Side-chain swaps in a minibinder against a DUF695 domain-containing protein

Target, a DUF695 domain-containing protein from Bacteroidota: MHEIEPFYNWRHLYTAEEDEQSPFFGREYSEFEYSNTVYNYYIHPQWDYFGAPNLYLKILFVDYDFNYAIIELIGEWNDAVENNIETLKREIIDDLEAHGIYKYILICENVLNFFSSDDSYYEEWWDDIKDEGGWIVALNMPEQTKQEFLTARLQNYVAVLEEPKWRTFQPQHLFNLVDNWMMKRLD

Starting binder, 68 residues: MDLLERLMEMSEEELLAYFRNNYNEEELMELFQEVFDRWDEFPSPEGQAKIDKVESVTYDTIKEKRRQ

In silico complex, binder last:
Amino acid sequence: MHEIEPFYNWRHLYTAEEDEQSPFFGREYSEFEYSNTVYNYYIHPQWDYFGAPNLYLKILFVDYDFNYAIIELIGEWNDAVENNIETLKREIIDDLEAHGIYKYILICENVLNFFSSDDSYYEEWWDDIKDEGGWIVALNMPEQTKQEFLTARLQNYVAVLEEPKWRTFQPQHLFNLVDNWMMKRLD
Amino acid sequence: MDLLERLMEMSEEELLAYFRNNYNEEELMELFQEVFDRWDEFPSPEGQAKIDKVESVTYDTIKEKRRQ
Repeated sequence: MHEIEPFYNWRHLYTAEEDEQSPFFGREYSEFEYSNTVYNYYIHPQWDYFGAPNLYLKILFVDYDFNYAIIELIGEWNDAVENNIETLKREIIDDLEAHGIYKYILICENVLNFFSSDDSYYEEWWDDIKDEGGWIVALNMPEQTKQEFLTARLQNYVAVLEEPKWRTFQPQHLFNLVDNWMMKRLD
Repeated sequence: MDLLERLMEMSEEELLAYFRNNYNEEELMELFQEVFDRWDEFPSPEGQAKIDKVESVTYDTIKEKRRQ
């Protein structure tokens, strides 16, 4: 079984465990402590549990001066049975919003399935940030996940974008690219 | 050689000093946008490293000015 690690090339710039304003401040990680699987792979110890049984995340970068966060997710996003959007909003997003974050890049290339429910927490998230000129972008959703997301009409709150080369960028370049794409749409 | 191309030849230290002495925040935001608009004009690995450096120093200097 093959492990997938969260993206690690920006750790010299930012880690959530060292950020006093992050929900994961002080978190300690064991290289060999893995006890969970999603489908056919182990969840690497560097992924953070946030209250969802089959969805994990890693905050890759936060910039409090430009007011954005880049968050990578892995697993199954199940709003229908497990209400993952509520858990994400309450445990992670509300905390980031309280520190002035209103622009969110969600790296979704390892979100293998999405099961929709109603849109109320996505609407709440959008409502919290829209007056600041904020946005929410899901990047690189697998086709099945993307189709379910769009069928549920969640693109009204979370834009969908493809950027396969994102791993080659520094965080500010990825931000600049996404922000430019979003500003052109809102013209 | 235009301004962005000249900036791409400067060291990080030279860029910081130049931006601190010659640019306000609005001018740096305009440069940040220009770097985005022209990113693909310099496709070689060396060109990409240089424009990436300009972007990084521009970004850092904007943050510095916002904190003042």

The target site has two neighbouring patches. One is a strand-and-loop surface bearing Asp63, Asp65, Phe66 and Tyr68. The other runs from loop residues Phe169 and Gln170 into a helix bearing Gln172, His173, Asn176, Leu177 and Asn180. The binder meets them with its third and fourth helices.

All structures and outcomes here are computed, with nothing measured in a lab. Each mutant is made from, and compared with, the current lead, which at first is the starting binder.

1. Is it true that L3F, S11T and V54A would leave predicted binding unaffected? Prediction: No, binding would drop. These binder positions lie in helix 1, a loop and helix 4, and none holds a steady contact with the target before or after. Binder Phe32 newly rests against target Gln172, but the contacts do not explain the drop.

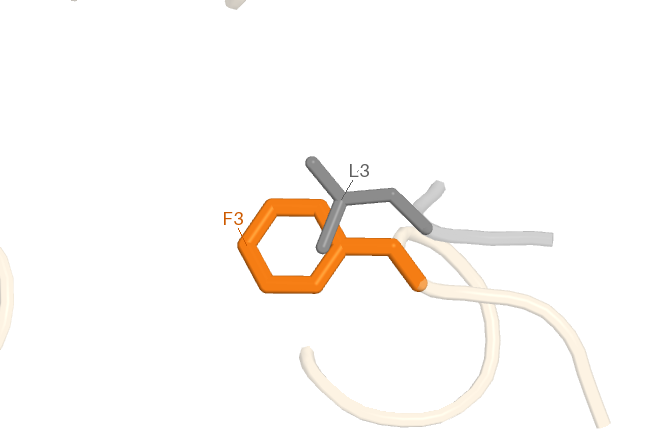
The L3F swap, with the old side chain gray and the new one orange; target residues, blue in other close-ups, are too distant to appear. These views use one predicted model apiece and draw its polar contacts as dashes; the text counts only contacts that most of the models share.

2. Do F32L, Q33E and W39R undermine what the current lead does against the target? Prediction: Yes, severely. In the lead's helix 3, Phe32 lies against target Asn176, Gln33 hydrogen-bonds to target Asn180, and Trp39 leans on target His173. The mutant cannot be placed reliably, so its contacts are unknown. Removing aromatic rings and adding charges may suit this largely uncharged patch poorly, though no single swap can be blamed.

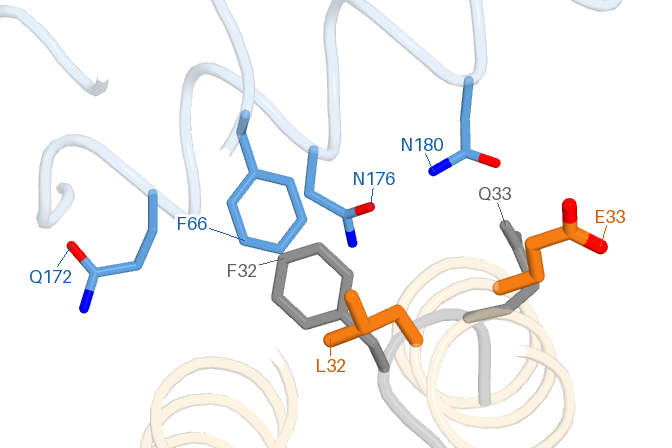
F32L and Q33E, with target Phe66, Gln172, Asn176 and Asn180.

3. Does the mutant with A17D, E27Q and D37N lose modelled affinity? Prediction: No, it gains affinity. Binder position 17 in helix 2 and positions 27 and 37 in helix 3 make no lasting target contact in either form. Elsewhere, binder Phe32 now meets target Gln172, and binder Gln33 hydrogen-bonds to target Asn176. The redistributed charge may subtly adjust helix 3, but the swaps' contributions cannot be separated. All three carry forward in the new lead.

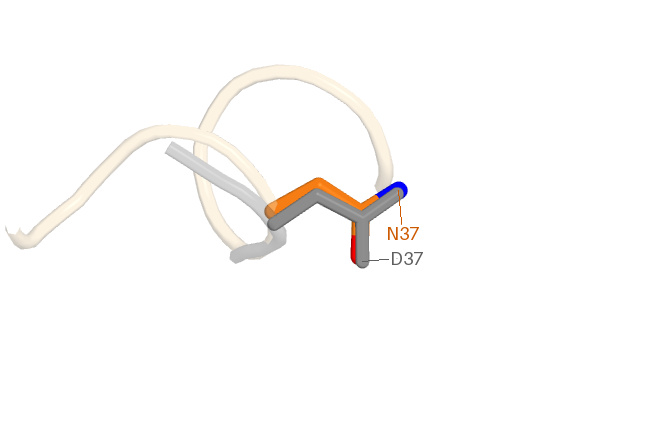
D37N, with no target residue near enough to draw.

4. Does predicted binding survive N24T intact? Prediction: Yes, it is about the same. One small polar side chain replaces another in a binder loop, and neither engages the target. Target Asn176 loses its hydrogen bond to binder Gln33 and bonds instead to binder Glu55 and the backbone of Phe32, which also reaches target Phe175. These shifts bring no clear advantage, and the swap is not kept.

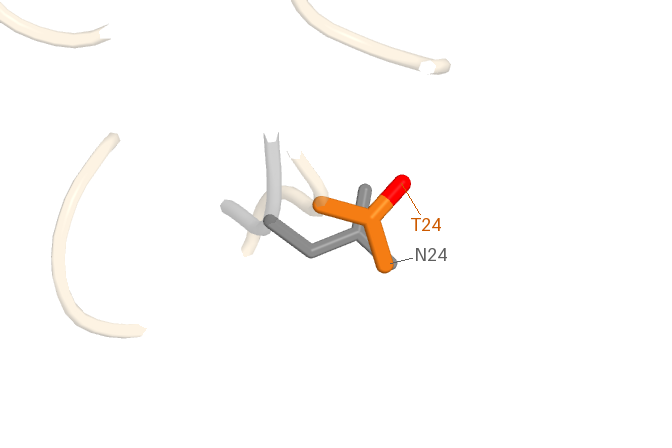
N24T, with no target residue within drawing range.

5. Is the mutant with M1P, Y23F and V54A expected to bind more strongly than the current lead? Prediction: No, more weakly. Binder loop positions 1 and 23 and helix position 54 stay off the interface. A backbone hydrogen bond appears between binder Phe32 and target Asn176, which leaves the decline unexplained. Mutant 1 also contains V54A, so a loss of hydrophobic bulk there is a suspect, but neither mutant isolates it.

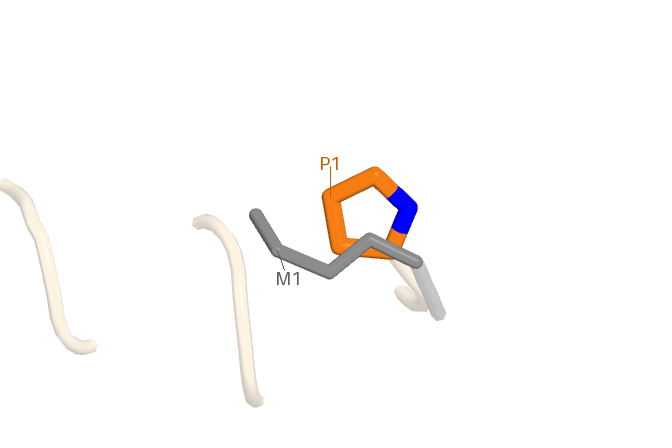
M1P, with no target residue close enough to show.

6. Is it true that S56Y, Y59K and K63R would leave computed binding unaffected? Prediction: No, binding would drop sharply. In the lead's helix 4, Ser56 only grazes target Gln170 and Gln172. Binder Tyr59 hydrogen-bonds to target Asp63 and Tyr68 while touching Phe66 and Gln172, and binder Lys63 forms a salt bridge with target Asp63. No trustworthy bound arrangement emerges for the mutant. Losing the ring at 59 is a plausible cause, though added bulk at 56 or 63 could contribute.

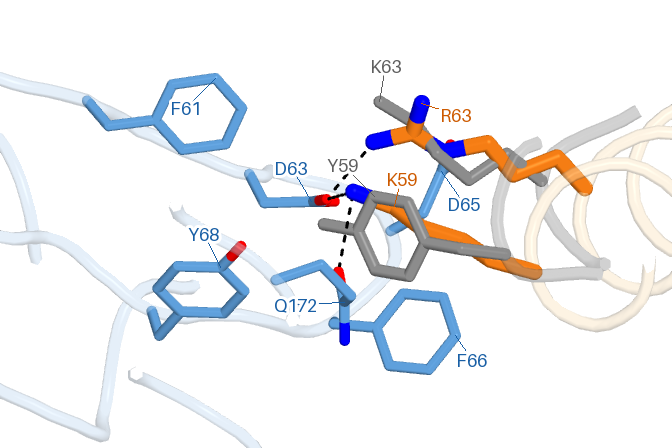
Y59K and K63R, with target Asp63, Asp65, Phe66, Tyr68 and Gln172.

7. Does D52L undermine the current lead's fit to the target? Prediction: Yes, it does. Binder Asp52, in helix 4, hydrogen-bonds to target Gln170. Leucine's side chain cannot do so and settles against target His173. Binder Phe32 and Phe36 reach target Phe175 and Trp181, respectively, but binder Phe32 and Glu55 stop packing against target Gln172, and binder Gln33 loses its bond to target Asn176. The new hydrophobic contacts apparently fail to repay what is lost.

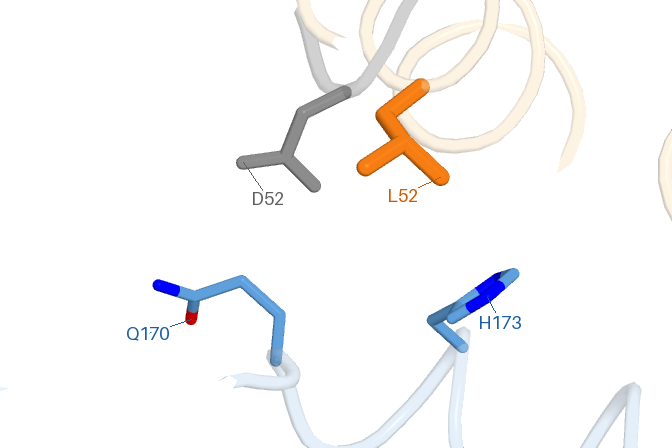
D52L, with target Gln170 and His173.

8. Does the Y59S mutant lose predicted affinity? Prediction: Yes, a great deal, and its position on the target becomes uncertain. Serine retains a hydroxyl but is probably too short to reach target Asp63 and Tyr68 as binder Tyr59 does. It also has no ring to lay against target Phe66 and Gln172. This single swap shows how much the modelled interface depends on that tyrosine.

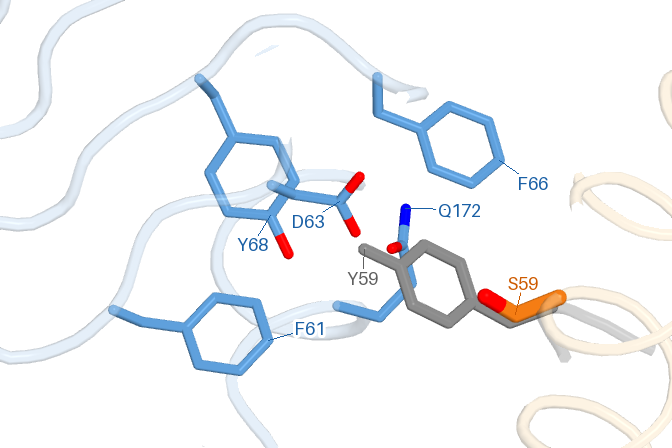
Y59S, with target Phe61, Asp63, Phe66, Tyr68 and Gln172.

9. Does modelled binding survive R66K intact? Prediction: Yes, and it improves. Near the end of helix 4, binder Arg66 hydrogen-bonds to the backbone of target Asp65 and touches target Phe66. Lysine gives up that bond and lies against both residues, keeping a positive charge beside the acidic loop. Binder Trp39 gains contact with target Phe169, and binder Asp52 gains a backbone hydrogen bond with target Gln170, while binder Phe36 leaves target Asn180. The slimmer lysine may let the binder seat better. R66K joins the current lead.

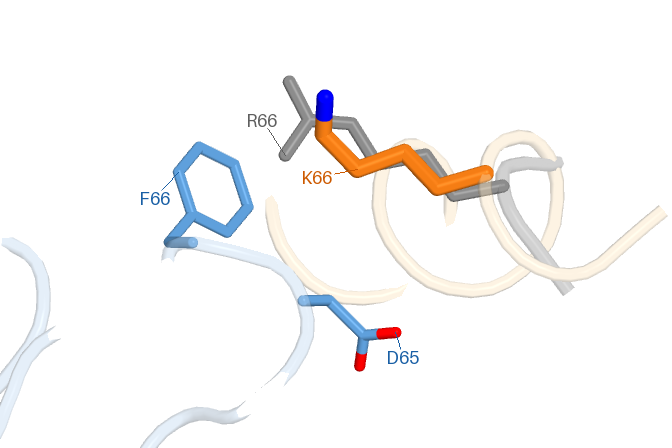
R66K, with target Asp65 and Phe66.

10. Is the mutant with F32K, F36N and E55D a stronger predicted binder than the current lead? Prediction: No, far weaker. Binder Phe32 and Phe36 together cover Gln172, His173, Asn176 and Leu177 on the target helix, while binder Glu55 hydrogen-bonds to target Gln172 and His173. The mutant yields no dependable complex. Polar replacements probably strip away packing surface, and aspartate may fall short of glutamate's partners, but these effects are entangled.

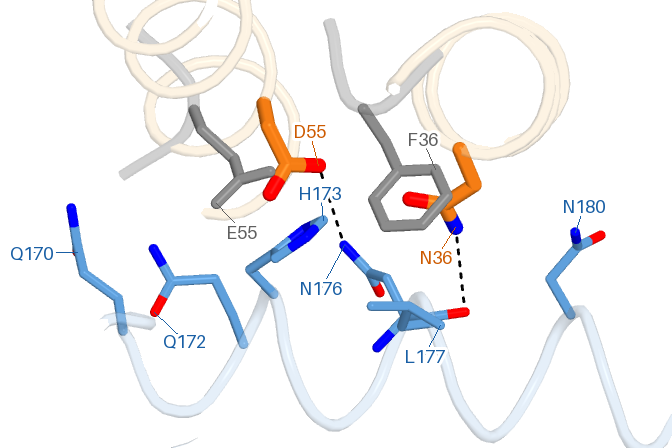
F36N and E55D, with target Gln172, His173, Asn176 and Leu177.

11. Is it true that E55A would leave expected binding unaffected? Prediction: No, binding would fall steeply. Binder Glu55 extends from helix 4 to both pack against and hydrogen-bond with target Gln172 and His173, whereas alanine keeps no stable contact. Binder Phe36 also loses target Leu177, binder Trp39 loses target Phe169, and binder Asp52 loses its backbone bond with target Gln170. The long, polar glutamate seems to anchor this whole region.

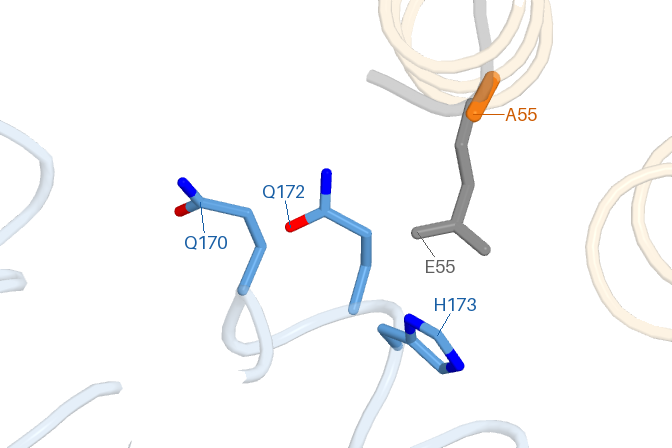
E55A, with target Gln170, Gln172 and His173.

12. Does W39L undermine the current lead's modelled hold on the target? Prediction: Yes, greatly. Binder Trp39 spans target Phe169 and His173, but leucine reaches only His173. Binder Glu55 lets go of target Gln172, and binder Asp52 no longer packs against target Gln170, although binder Phe36 regains target Asn180. Hydrophobicity alone appears insufficient here, and the broad indole ring may also help position its neighbours.

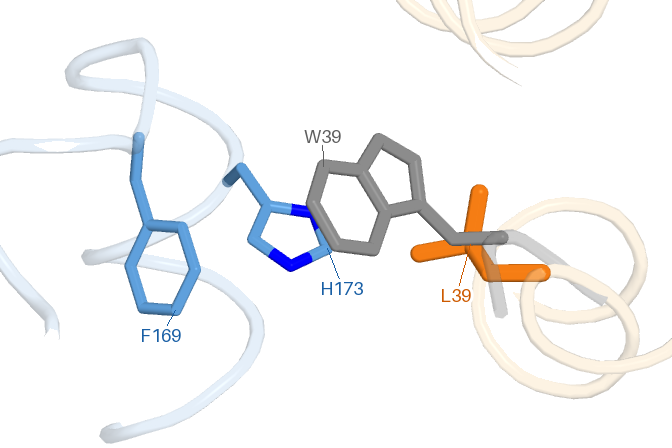
W39L, with target Phe169 and His173.

13. Does the mutant with F32N, F36M and I62L lose computed affinity? Prediction: Yes, affinity is lost. Binder Asn32 hydrogen-bonds to target Asn176 in place of phenylalanine's packing. Binder Met36 keeps target Asn176 and Leu177 but trades His173 for Asn180, and binder Leu62 touches target Phe66 as isoleucine does. Binder Asn37 gains hydrogen bonds to target Asn180 and Lys184, while binder Gln33 loses its bonds and binder Met29 leaves target Phe66. The new polar links may be poor substitutes for aromatic packing, though no swap is tested alone.

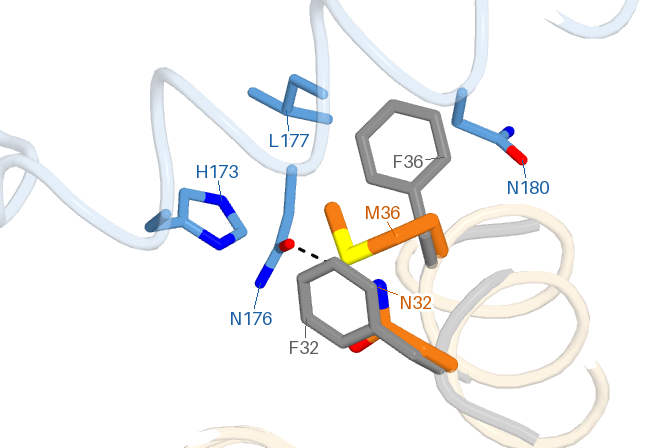
F36M and F32N, with the old binder laid onto the new pose, beside target His173, Asn176, Leu177 and Asn180.

14. Does predicted binding survive Y59L intact? Prediction: No, it weakens drastically, and no convincing placement is found. Binder Tyr59 nestles among target Asp63, Phe66, Tyr68 and Gln172. Leucine offers hydrophobic bulk but lacks both the flat ring and the hydroxyl that bonds to target Asp63 and Tyr68. Together with Y59S, this suggests that neither a short polar side chain nor an aliphatic one is enough.

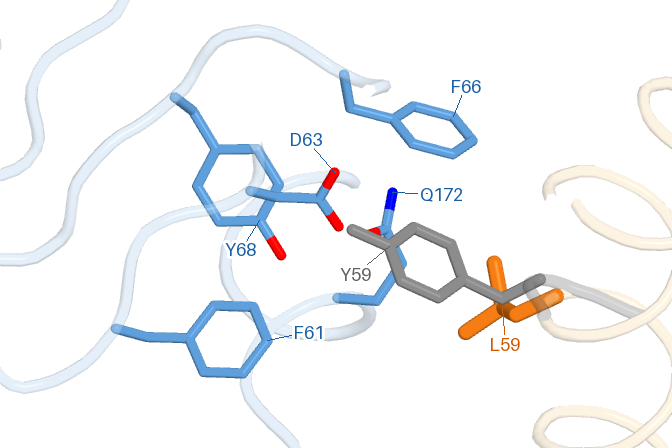
Y59L, with target Phe61, Asp63, Phe66, Tyr68 and Gln172.

15. Is the mutant with F36Y, E55S and Y59W expected to bind more strongly than the current lead? Prediction: No, far more weakly, with a complex too uncertain to read contacts from. Binder Tyr36 adds a hydroxyl where phenylalanine meets target Leu177. Binder Ser55 probably cannot reach target Gln172 and His173, and binder Trp59 is bulkier than tyrosine and lacks its hydroxyl. Given E55A, shortening residue 55 might account for the loss by itself, so the aromatic swaps cannot be judged separately.

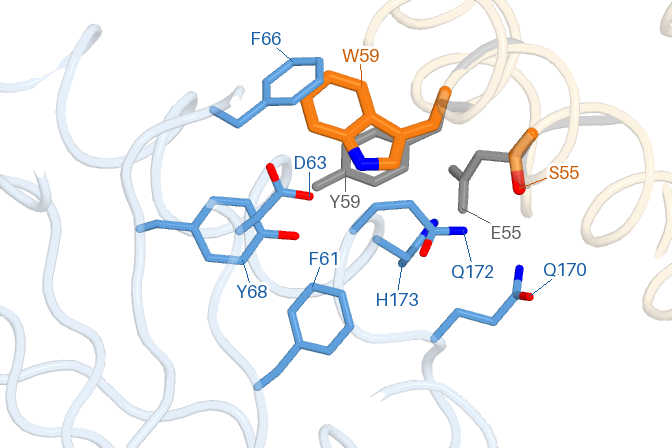
Y59W and E55S, with the mutant laid onto the earlier design's pose, beside target Asp63, Phe66, Tyr68, Gln172 and His173.

The best design overall is mutant 9, which carries A17D, E27Q, D37N and R66K. Its interface is confidently modelled, and it is predicted to be far better than the starting binder.

Final sequence: MDLLERLMEMSEEELLDYFRNNYNEEQLMELFQEVFNRWDEFPSPEGQAKIDKVESVTYDTIKEKKRQ

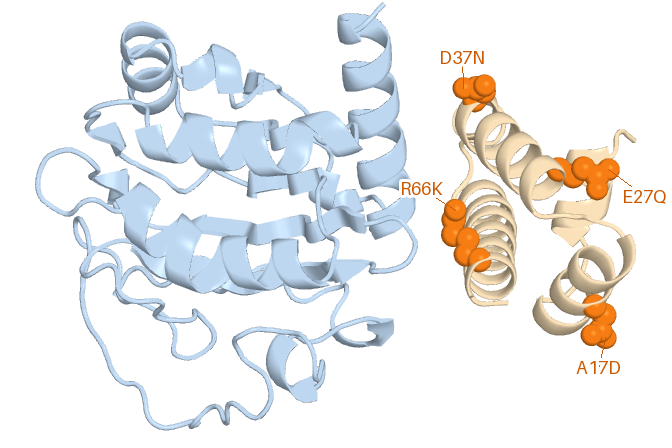
The final complex, with the target pale blue, the binder pale orange and side chains that differ from the start as orange spheres.

Against this target, the predictions most clearly favor three binder side chains. Tyr59 supplies a ring and a hydroxyl for target Asp63, Phe66 and Tyr68. Glu55 supplies a long hydrogen-bonding arm for target Gln172 and His173. Trp39 supplies a broad aromatic face for target Phe169 and His173.

Around these, the predictions prefer binder Asp52 to leucine beside target Gln170, and binder Lys66 to arginine beside target Asp65 and Phe66. They also support keeping binder Phe32, Gln33 and Phe36 along the target helix, although that evidence comes only from combined swaps. In the final model, binder Met29 and Ile62 give target Phe66 hydrophobic cover, and binder Lys63 and Arg67 pair with target Asp63 and Asp65, but none of these is tested alone.

The predictions argue against shrinking binder residues 39, 55 or 59, and against assuming that swaps away from the interface are harmless, since these can move the computed outcome in either direction.